Biochemist: The target is a GIY-YIG domain-containing protein from Bacteroidota: MRKTQELLAELEKYENKGRFQFRINDVLSLVCNIPIRKDYSGLYAFYSENKELVYVGISGREGSEGNIIHRKDGLRGRFLTGKQFGQRRSISLPIQMKLDGISTLEIHWFVTCGDNAKDIPRPIEKAIIEMFKLENNGKRPKWNKRD

The starting minibinder is: MTEDEIEDLLDGAIDELDDDPSVTAAERRAAYRFLEREGRSMVRELRRNGGSADPRSSRRSRRVTRADEREVARAALRRARAARSRSRSR

A model of the two together, with the target as the first chain:
């Protein structure tokens, strides 16, 4: 559907962004091109070979005064060391990719808060997931948990 | 519990607050304040004790992950609501 794609396309406004591929036998940290910056927070989106959005996630949370609170090692650190499917992504992604018949992920990332960008990532993530649900009979992206 | 696990707990607690439709924006922001304090306190305690208050007795209990993101979120929310009730009632 076009509206989820339009929200994802709006992320291209961020100057600090990138993409890389992850194959089952890759070393995640070696293929990941997210900058090593503790003061970067933002969003990452995973796509299958079929260009289907399978996951949206973030690094950084909103503080009590509307400020950003960066994860200890920023967007890159959260992406590399974060848990998904109950384990660190370096372990869990190849396993889940095999289970779902996905041989390659395309991972897009965006620094939404850092340098000149000042957007808290959680509202953006929520907007994408809610639009996806509207277009997919109430279902979240395949790898986003219901809770 | 490691620092990374503390951050995961805080992120999960924030998600619980954000997804709860009964929580107002003001309550959520106040609850974030208590979460920030608790997070700093937990990290400070972890660093002070090298990961344990008693190195000999604490080894296996940390793995049980007794902290529940929902439990932490609800505790922060209760504190936020109590604080708001006191300031309004004078």
């Amino acid at each position: 559907m076009r509206k989820t794609q339009e929200l994802l396309a709006e992320l291209e406004k961020y100057e600090n962004k990138g993409r890389f591929q992850f194959r089952i036998n890759d070393v995640l940290s070696l293929v990941c091109n997210i900058p090593i910056r503790k003061d970067y927070s933002g969003l990452y989106a995973f796509y299958s070979e079929n260009k289907e959005l399978v996951y949206v996630g973030i690094s950084g949370r909103e503080g009590s005064e509307g400020n950003i609170i960066h994860r200890k090692d920023g967007l890159r650190g959260r992406f590399l060391t974060g848990k998904q499917f109950g384990q660190r992504r370096s372990i869990s992604l190849p396993i889940q990719m095999k289970l779902d018949g996905i041989s390659t992920l395309e991972i897009h990332w965006f620094v939404t808060c850092g340098d000149n960008a000042k957007d808290i990532p959680r509202p953006i993530e929520k907007a994408i997931i809610e639009m996806f649900k509207l277009e997919n009979n109430g279902k979240r992206p395949k790898w986003n948990k219901r809770d | 519990m490691t620092e990374d696990e503390i951050e995961d707990l805080l992120d999960g607690a924030i998600d619980e607050l954000d997804d709860d439709p009964s929580v107002t924006a003001a309550e959520r922001r106040a609850a974030y304040r208590f979460l920030e304090r608790e997070g700093r306190s937990m990290v400070r305690e972890l660093r002070r004790n090298g990961g344990s208050a008693d190195p000999r007795s604490s080894r296996r209990s940390r793995r049980v992950t007794r902290a529940d993101e929902r439990e932490v979120a609800r505790a922060a929310l209760r504190r936020a609501r109590a604080a708001r009730s006191r300031s309004r009632s004078r």

Structural biologist: Every structure and binding outcome here comes from computation rather than experiment.

Biochemist: The first trial swaps in L10E and I14Q on the binder. Is predicted binding stronger or weaker?

Structural biologist: Neither; about equal. Both helix 1 positions still rest against target R61. Binder E10 adds a salt bridge to it, and Q14 hydrogen-bonds to the backbone of target E62. Binder E7 loses its own bridge to R61, perhaps cancelling the gains. The start remains the working design.

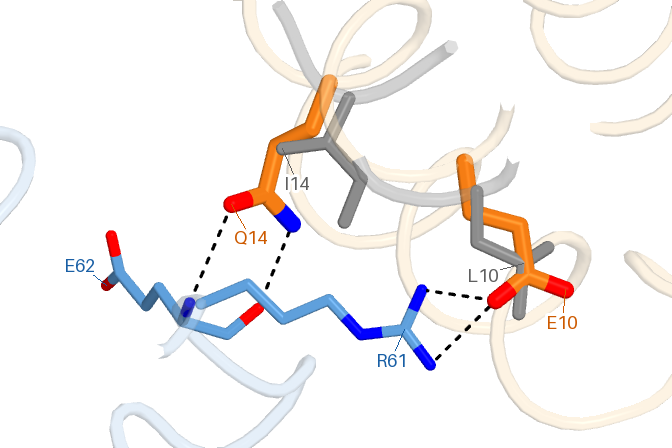
L10E and I14Q beside target R61 and E62, with old side chains gray, new ones orange and target residues blue. Here and below, any dashes link polar atoms that lie close in one sampled model; the description keeps to bonds found in a majority of the models.

Biochemist: Do D4Q and E7M impair binding?

Structural biologist: Yes, predicted binding is severely impaired. In helix 1, D4 pairs with target R71, while E7 bridges to target R61 and lies against R71. The variant cannot be placed reliably, plausibly because both charges are gone, though neither swap is isolated.

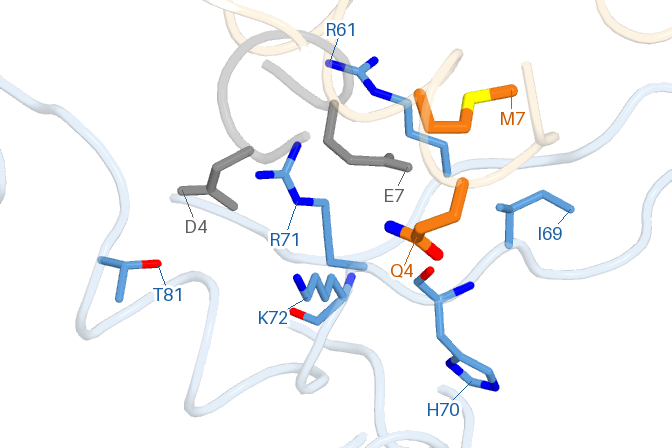
D4Q and E7M near target R61, R71 and T81.

Biochemist: How would you characterise D8F with D15K?

Structural biologist: Unfavourable: modelled binding suffers. These helix 1 swaps remove the acids linking D8 to target R71 and R78, and D15 to target R122. No dependable arrangement emerges to show which matters more.

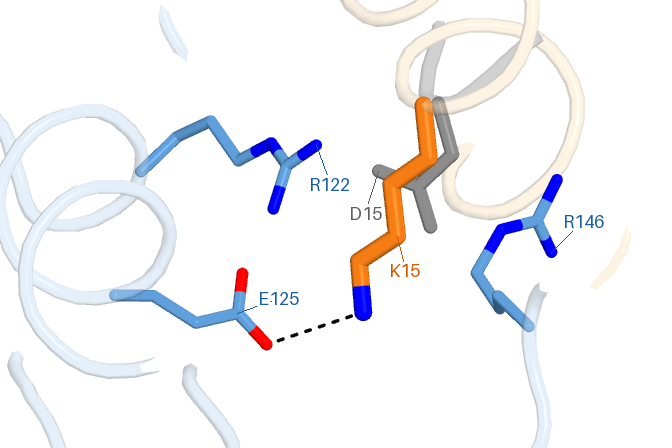
D15K near target R122, E125 and R146.

Biochemist: Would D11N bind any differently from the working design?

Structural biologist: Yes, far more weakly, by prediction. Binder D11, in helix 1, bridges target R61 and R71. Asparagine is similar in size but neutral, and the placement becomes uncertain, suggesting that the charge matters.

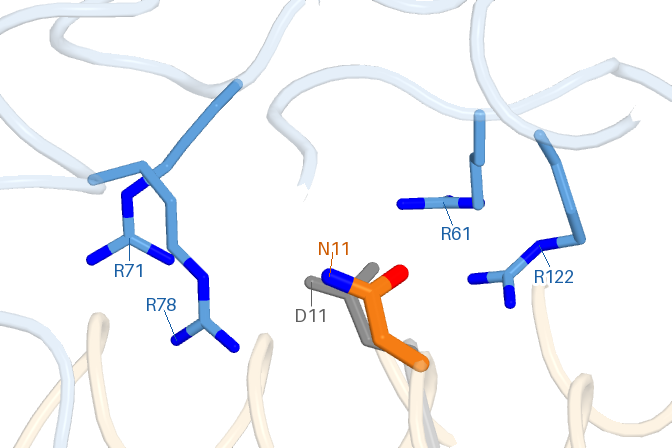
D11N among target R61, R71, R78 and R122.

Biochemist: And D11V: stronger or weaker?

Structural biologist: Much weaker in the model, again without a trustworthy placement. Valine cannot form either salt bridge. With polar and hydrophobic replacements both faring badly, this site appears to need an acid.

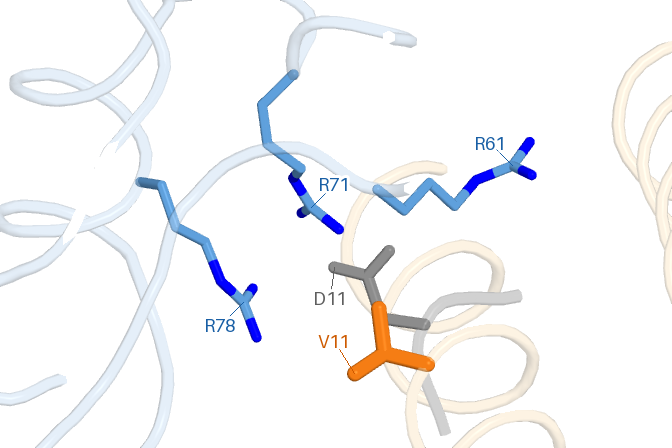
D11V with target R61, R71 and R78.

Biochemist: Do E3D and D68Q impair binding?

Structural biologist: No, they improve predicted binding and enter the working design. Shortening E3 in helix 1 loses its bridge to target K72, while position 68, in helix 3, has no lasting target contact before or after. Binder L10 also loses its packing against target R61, and binder D18 its bridge to target R122. The contacts don't explain the gain.

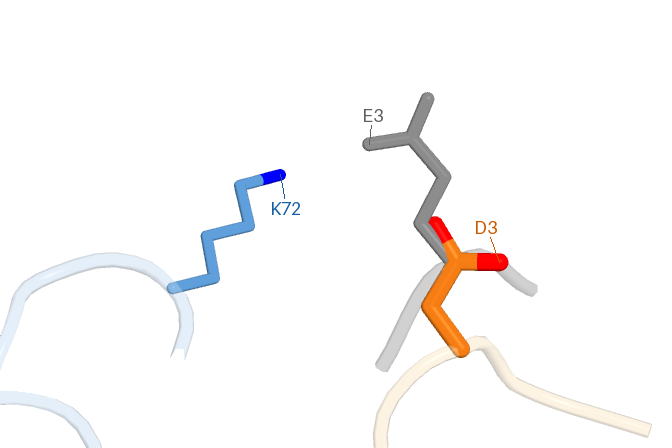
E3D beside target K72.

Biochemist: What is the effect of D18N?

Structural biologist: Neutral: computed binding is essentially unaltered, so D18 stays. This helix 1 acid only grazes target R122 and K126, and asparagine makes no persistent contact, so there may be little to lose. Elsewhere, binder D19 loses its bridge to R122, while binder D4 and R33 gain bridges to target R78 and E65, respectively.

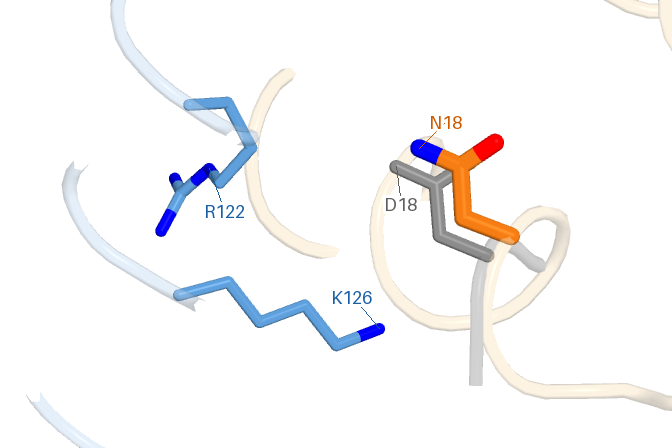
D18N near target R122 and K126.

Biochemist: Would E7D with E36Y change binding?

Structural biologist: Yes, it is predicted to be far weaker. Binder D7 keeps the contacts with target R61 and R71. In helix 2, E36 hydrogen-bonds to the backbone and side chain of target loop residue S64 and touches target I69; tyrosine instead leans on target E62. The binder shifts, losing bridges from its D4, E5 and D11. Lost loop bonds may be responsible, but E7D could contribute.

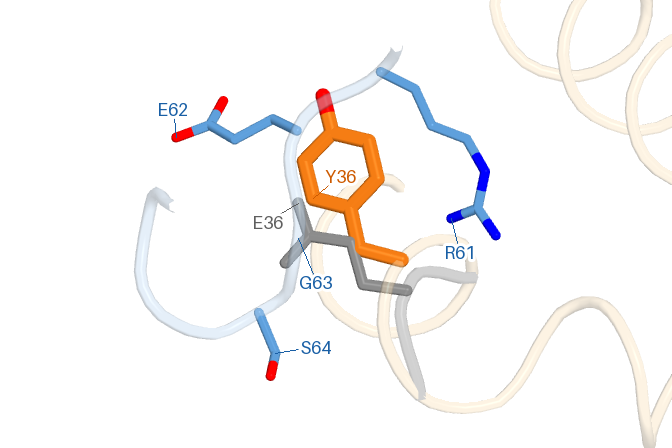
E36Y near target R61, E62, G63 and S64, with the old binder overlaid on the variant's pose.

Biochemist: Pick the word for D8W with R62A: stronger or weaker?

Structural biologist: Weaker, by a large predicted margin, with no convincing docking. Binder R62, in helix 3, only brushes target K145 and D147. The likelier cause is bulky, neutral tryptophan replacing the acid that pairs with target R71 and R78.

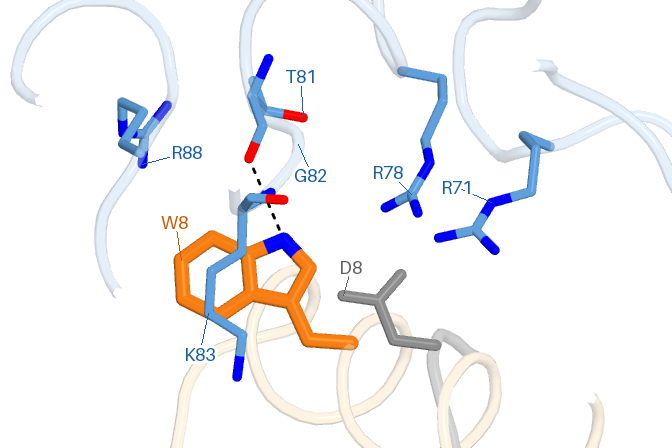
D8W near target R71, R78, T81 and K83.

Biochemist: Does D8S alone impair binding?

Structural biologist: Yes, modelled binding falls sharply, and the binder's position is uncertain. Serine is small, so bulk cannot be the whole problem at position 8. Every replacement tried removes the charge facing target R71 and R78, which probably explains their shared behaviour.

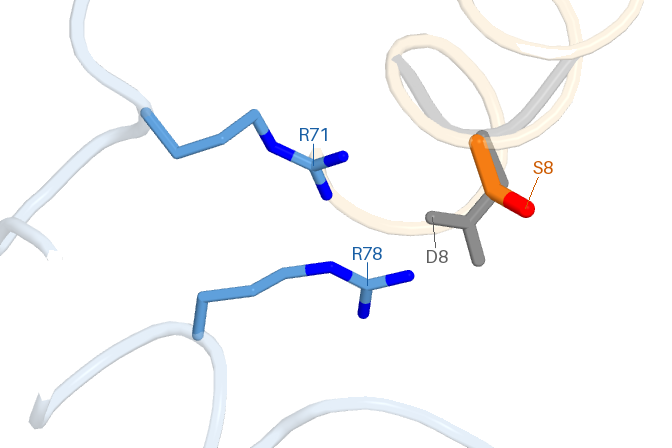
D8S with target R71 and R78, the variant overlaid on the earlier pose.

Biochemist: Characterise E7L together with D19S.

Structural biologist: Very unfavourable: expected binding suffers greatly, with no reliable complex. Leucine cannot keep E7's bridge to target R61, nor can serine keep those from D19, in helix 1, to target R122, K126 and R146. Either loss could be responsible.

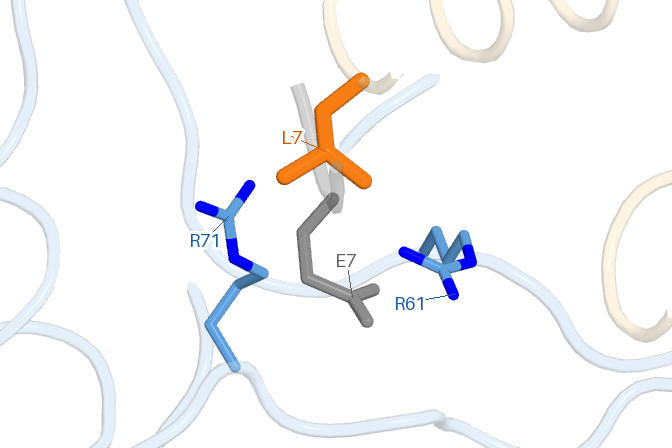
E7L with target R61 and R71, the variant overlaid on the earlier pose.

Biochemist: Would D15L with D19S bind any differently?

Structural biologist: Yes, far more weakly in the prediction, and where it sits is unclear. Both original acids pair with target R122, so neutralising them may leave that basic patch poorly matched. D19S never appears alone, so its share is unknown.

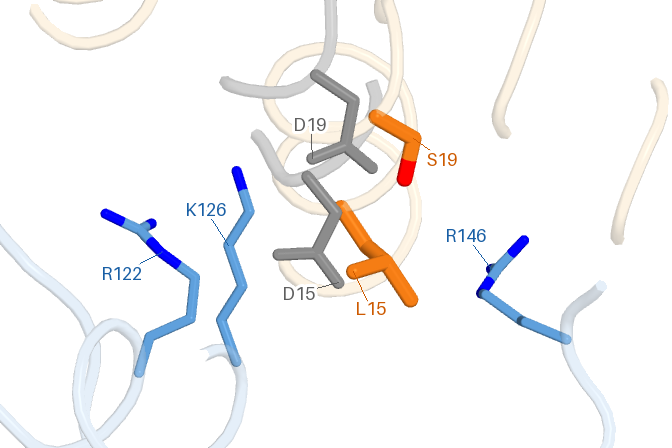
D15L and D19S near target R122, K126 and R146.

Biochemist: Is binding stronger or weaker with E36D?

Structural biologist: Weaker, as modelled. Position 36 leaves target S64 and I69 and pairs with target R61 and R122. The binder shifts, and despite new bridges, its D11 loses target R71 and its D19 loses R122. The charge is unchanged, so glutamate's extra reach seems important.

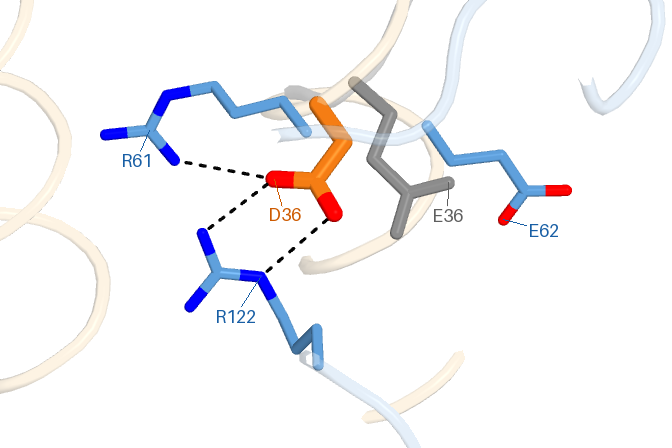
E36D near target R61, E62 and R122, with the old binder overlaid on the variant's pose.

Biochemist: Do D15R and R86S impair binding?

Structural biologist: No, predicted binding improves, and both join the working design. Position 15 gives up its bridge to target R122 but still lies against it, despite the like charge, and now pairs with target E125. Binder L10 regains target R61, and binder D18 its bridge to R122. Position 86, in helix 3, has no stable target contact either way. Arginine reaching E125 is a plausible cause, though this trial doesn't isolate it.

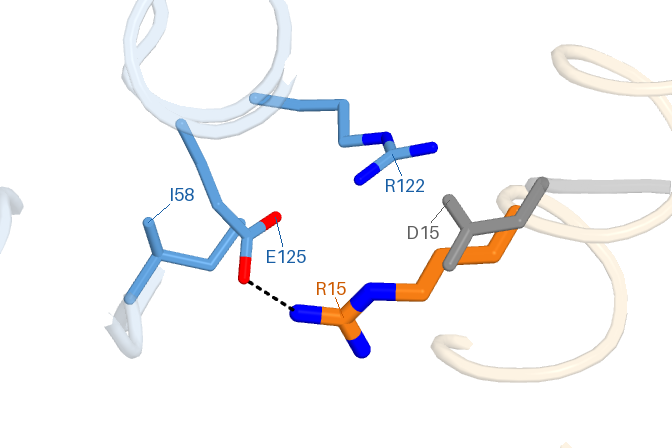
D15R beside target I58, R122 and E125.

Biochemist: How would you describe the effect of I14V?

Structural biologist: Favourable: computed binding improves, and the swap is kept. Valine, one carbon smaller, still sits against target R61. Binder R62 gains packing against target K145, while binder R33 comes off target S64. The smaller side chain may let the helices settle better, but the contacts give no clear reason.

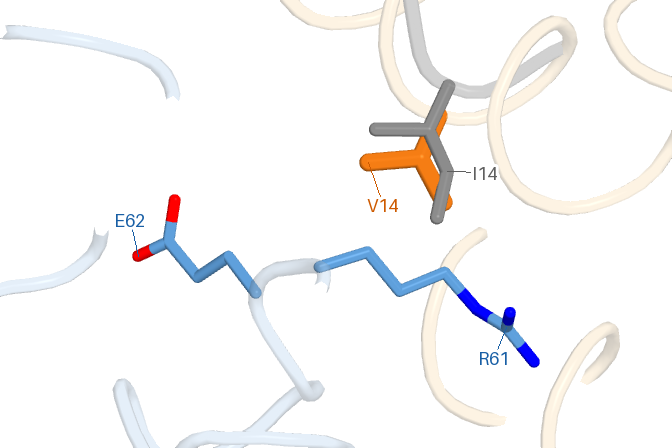
I14V beside target R61 and E62.

Biochemist: Would V72A bind differently from that working design?

Structural biologist: No, essentially no differently in the model, so it is dropped. Neither side chain at this helix 3 position holds a target contact. Other contacts trade off: binder D3 gains a bridge to target K72, for instance, while binder E5 loses one to target K83.

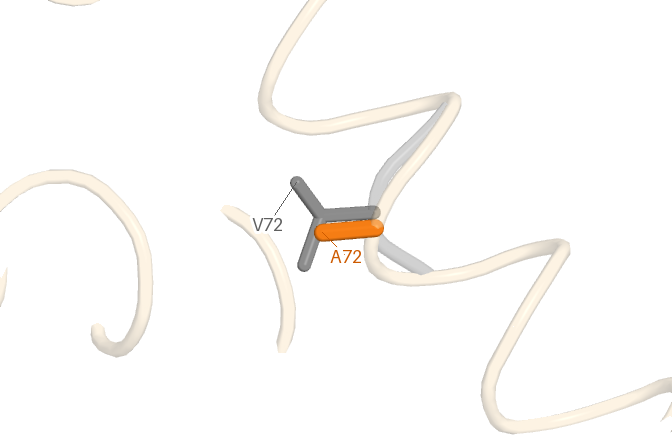
V72A, with no target residue close enough to draw.

Biochemist: And A83S: stronger or weaker?

Structural biologist: Neither; predicted binding is about equal, and A83 stays. This helix 3 position doesn't engage the target with either residue, so the added hydroxyl presumably has nothing to offer it.

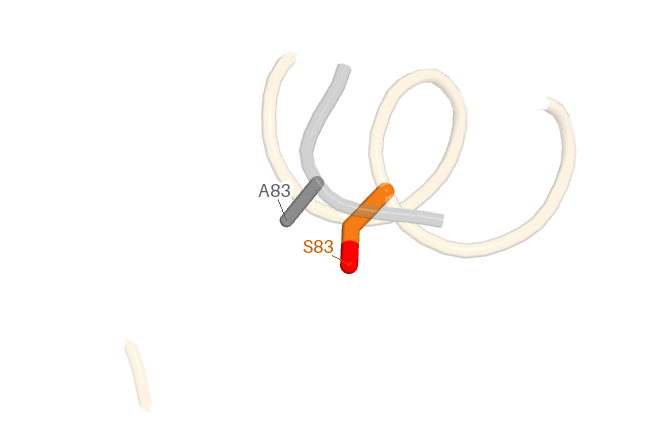
A83S, with no target residue near enough to show.

Biochemist: Which design is best overall?

Structural biologist: The one carrying E3D, I14V, D15R, D68Q and R86S, predicted to bind far better than the start, with a confidently modelled interface: MTDDEIEDLLDGAVRELDDDPSVTAAERRAAYRFLEREGRSMVRELRRNGGSADPRSSRRSRRVTRAQEREVARAALRRARAARSSSRSR

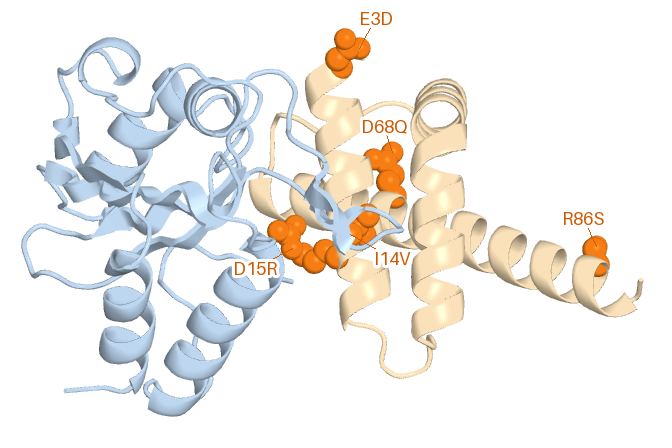
The final complex, target pale blue and binder pale orange, with side chains that differ from the start as orange spheres.

Biochemist: What does this target want from a binder?

Structural biologist: The predictions favour an acidic face on helix 1, matched to the target's arginines and lysines. The clearest cases are binder D8, facing target R71 and R78, and binder D11, facing target R61 and R71. Binder D4, E7 and D19 extend that face, though their evidence comes from paired swaps.

They also favour a small hydrophobic valine at binder position 14, against target R61, and accommodate arginine at 15, within reach of target E125. On helix 2, they favour glutamate at 36, long enough to hydrogen-bond to target S64, with binder Y32 packed alongside. On helix 3, R62 and R66 pair with target D147, though neither is tested alone.

Avoid neutralising binder D8 or D11, stripping the neighbouring acids in pairs, or shortening E36. An added salt bridge is no guarantee of better predicted binding, since it can come at the cost of an existing one.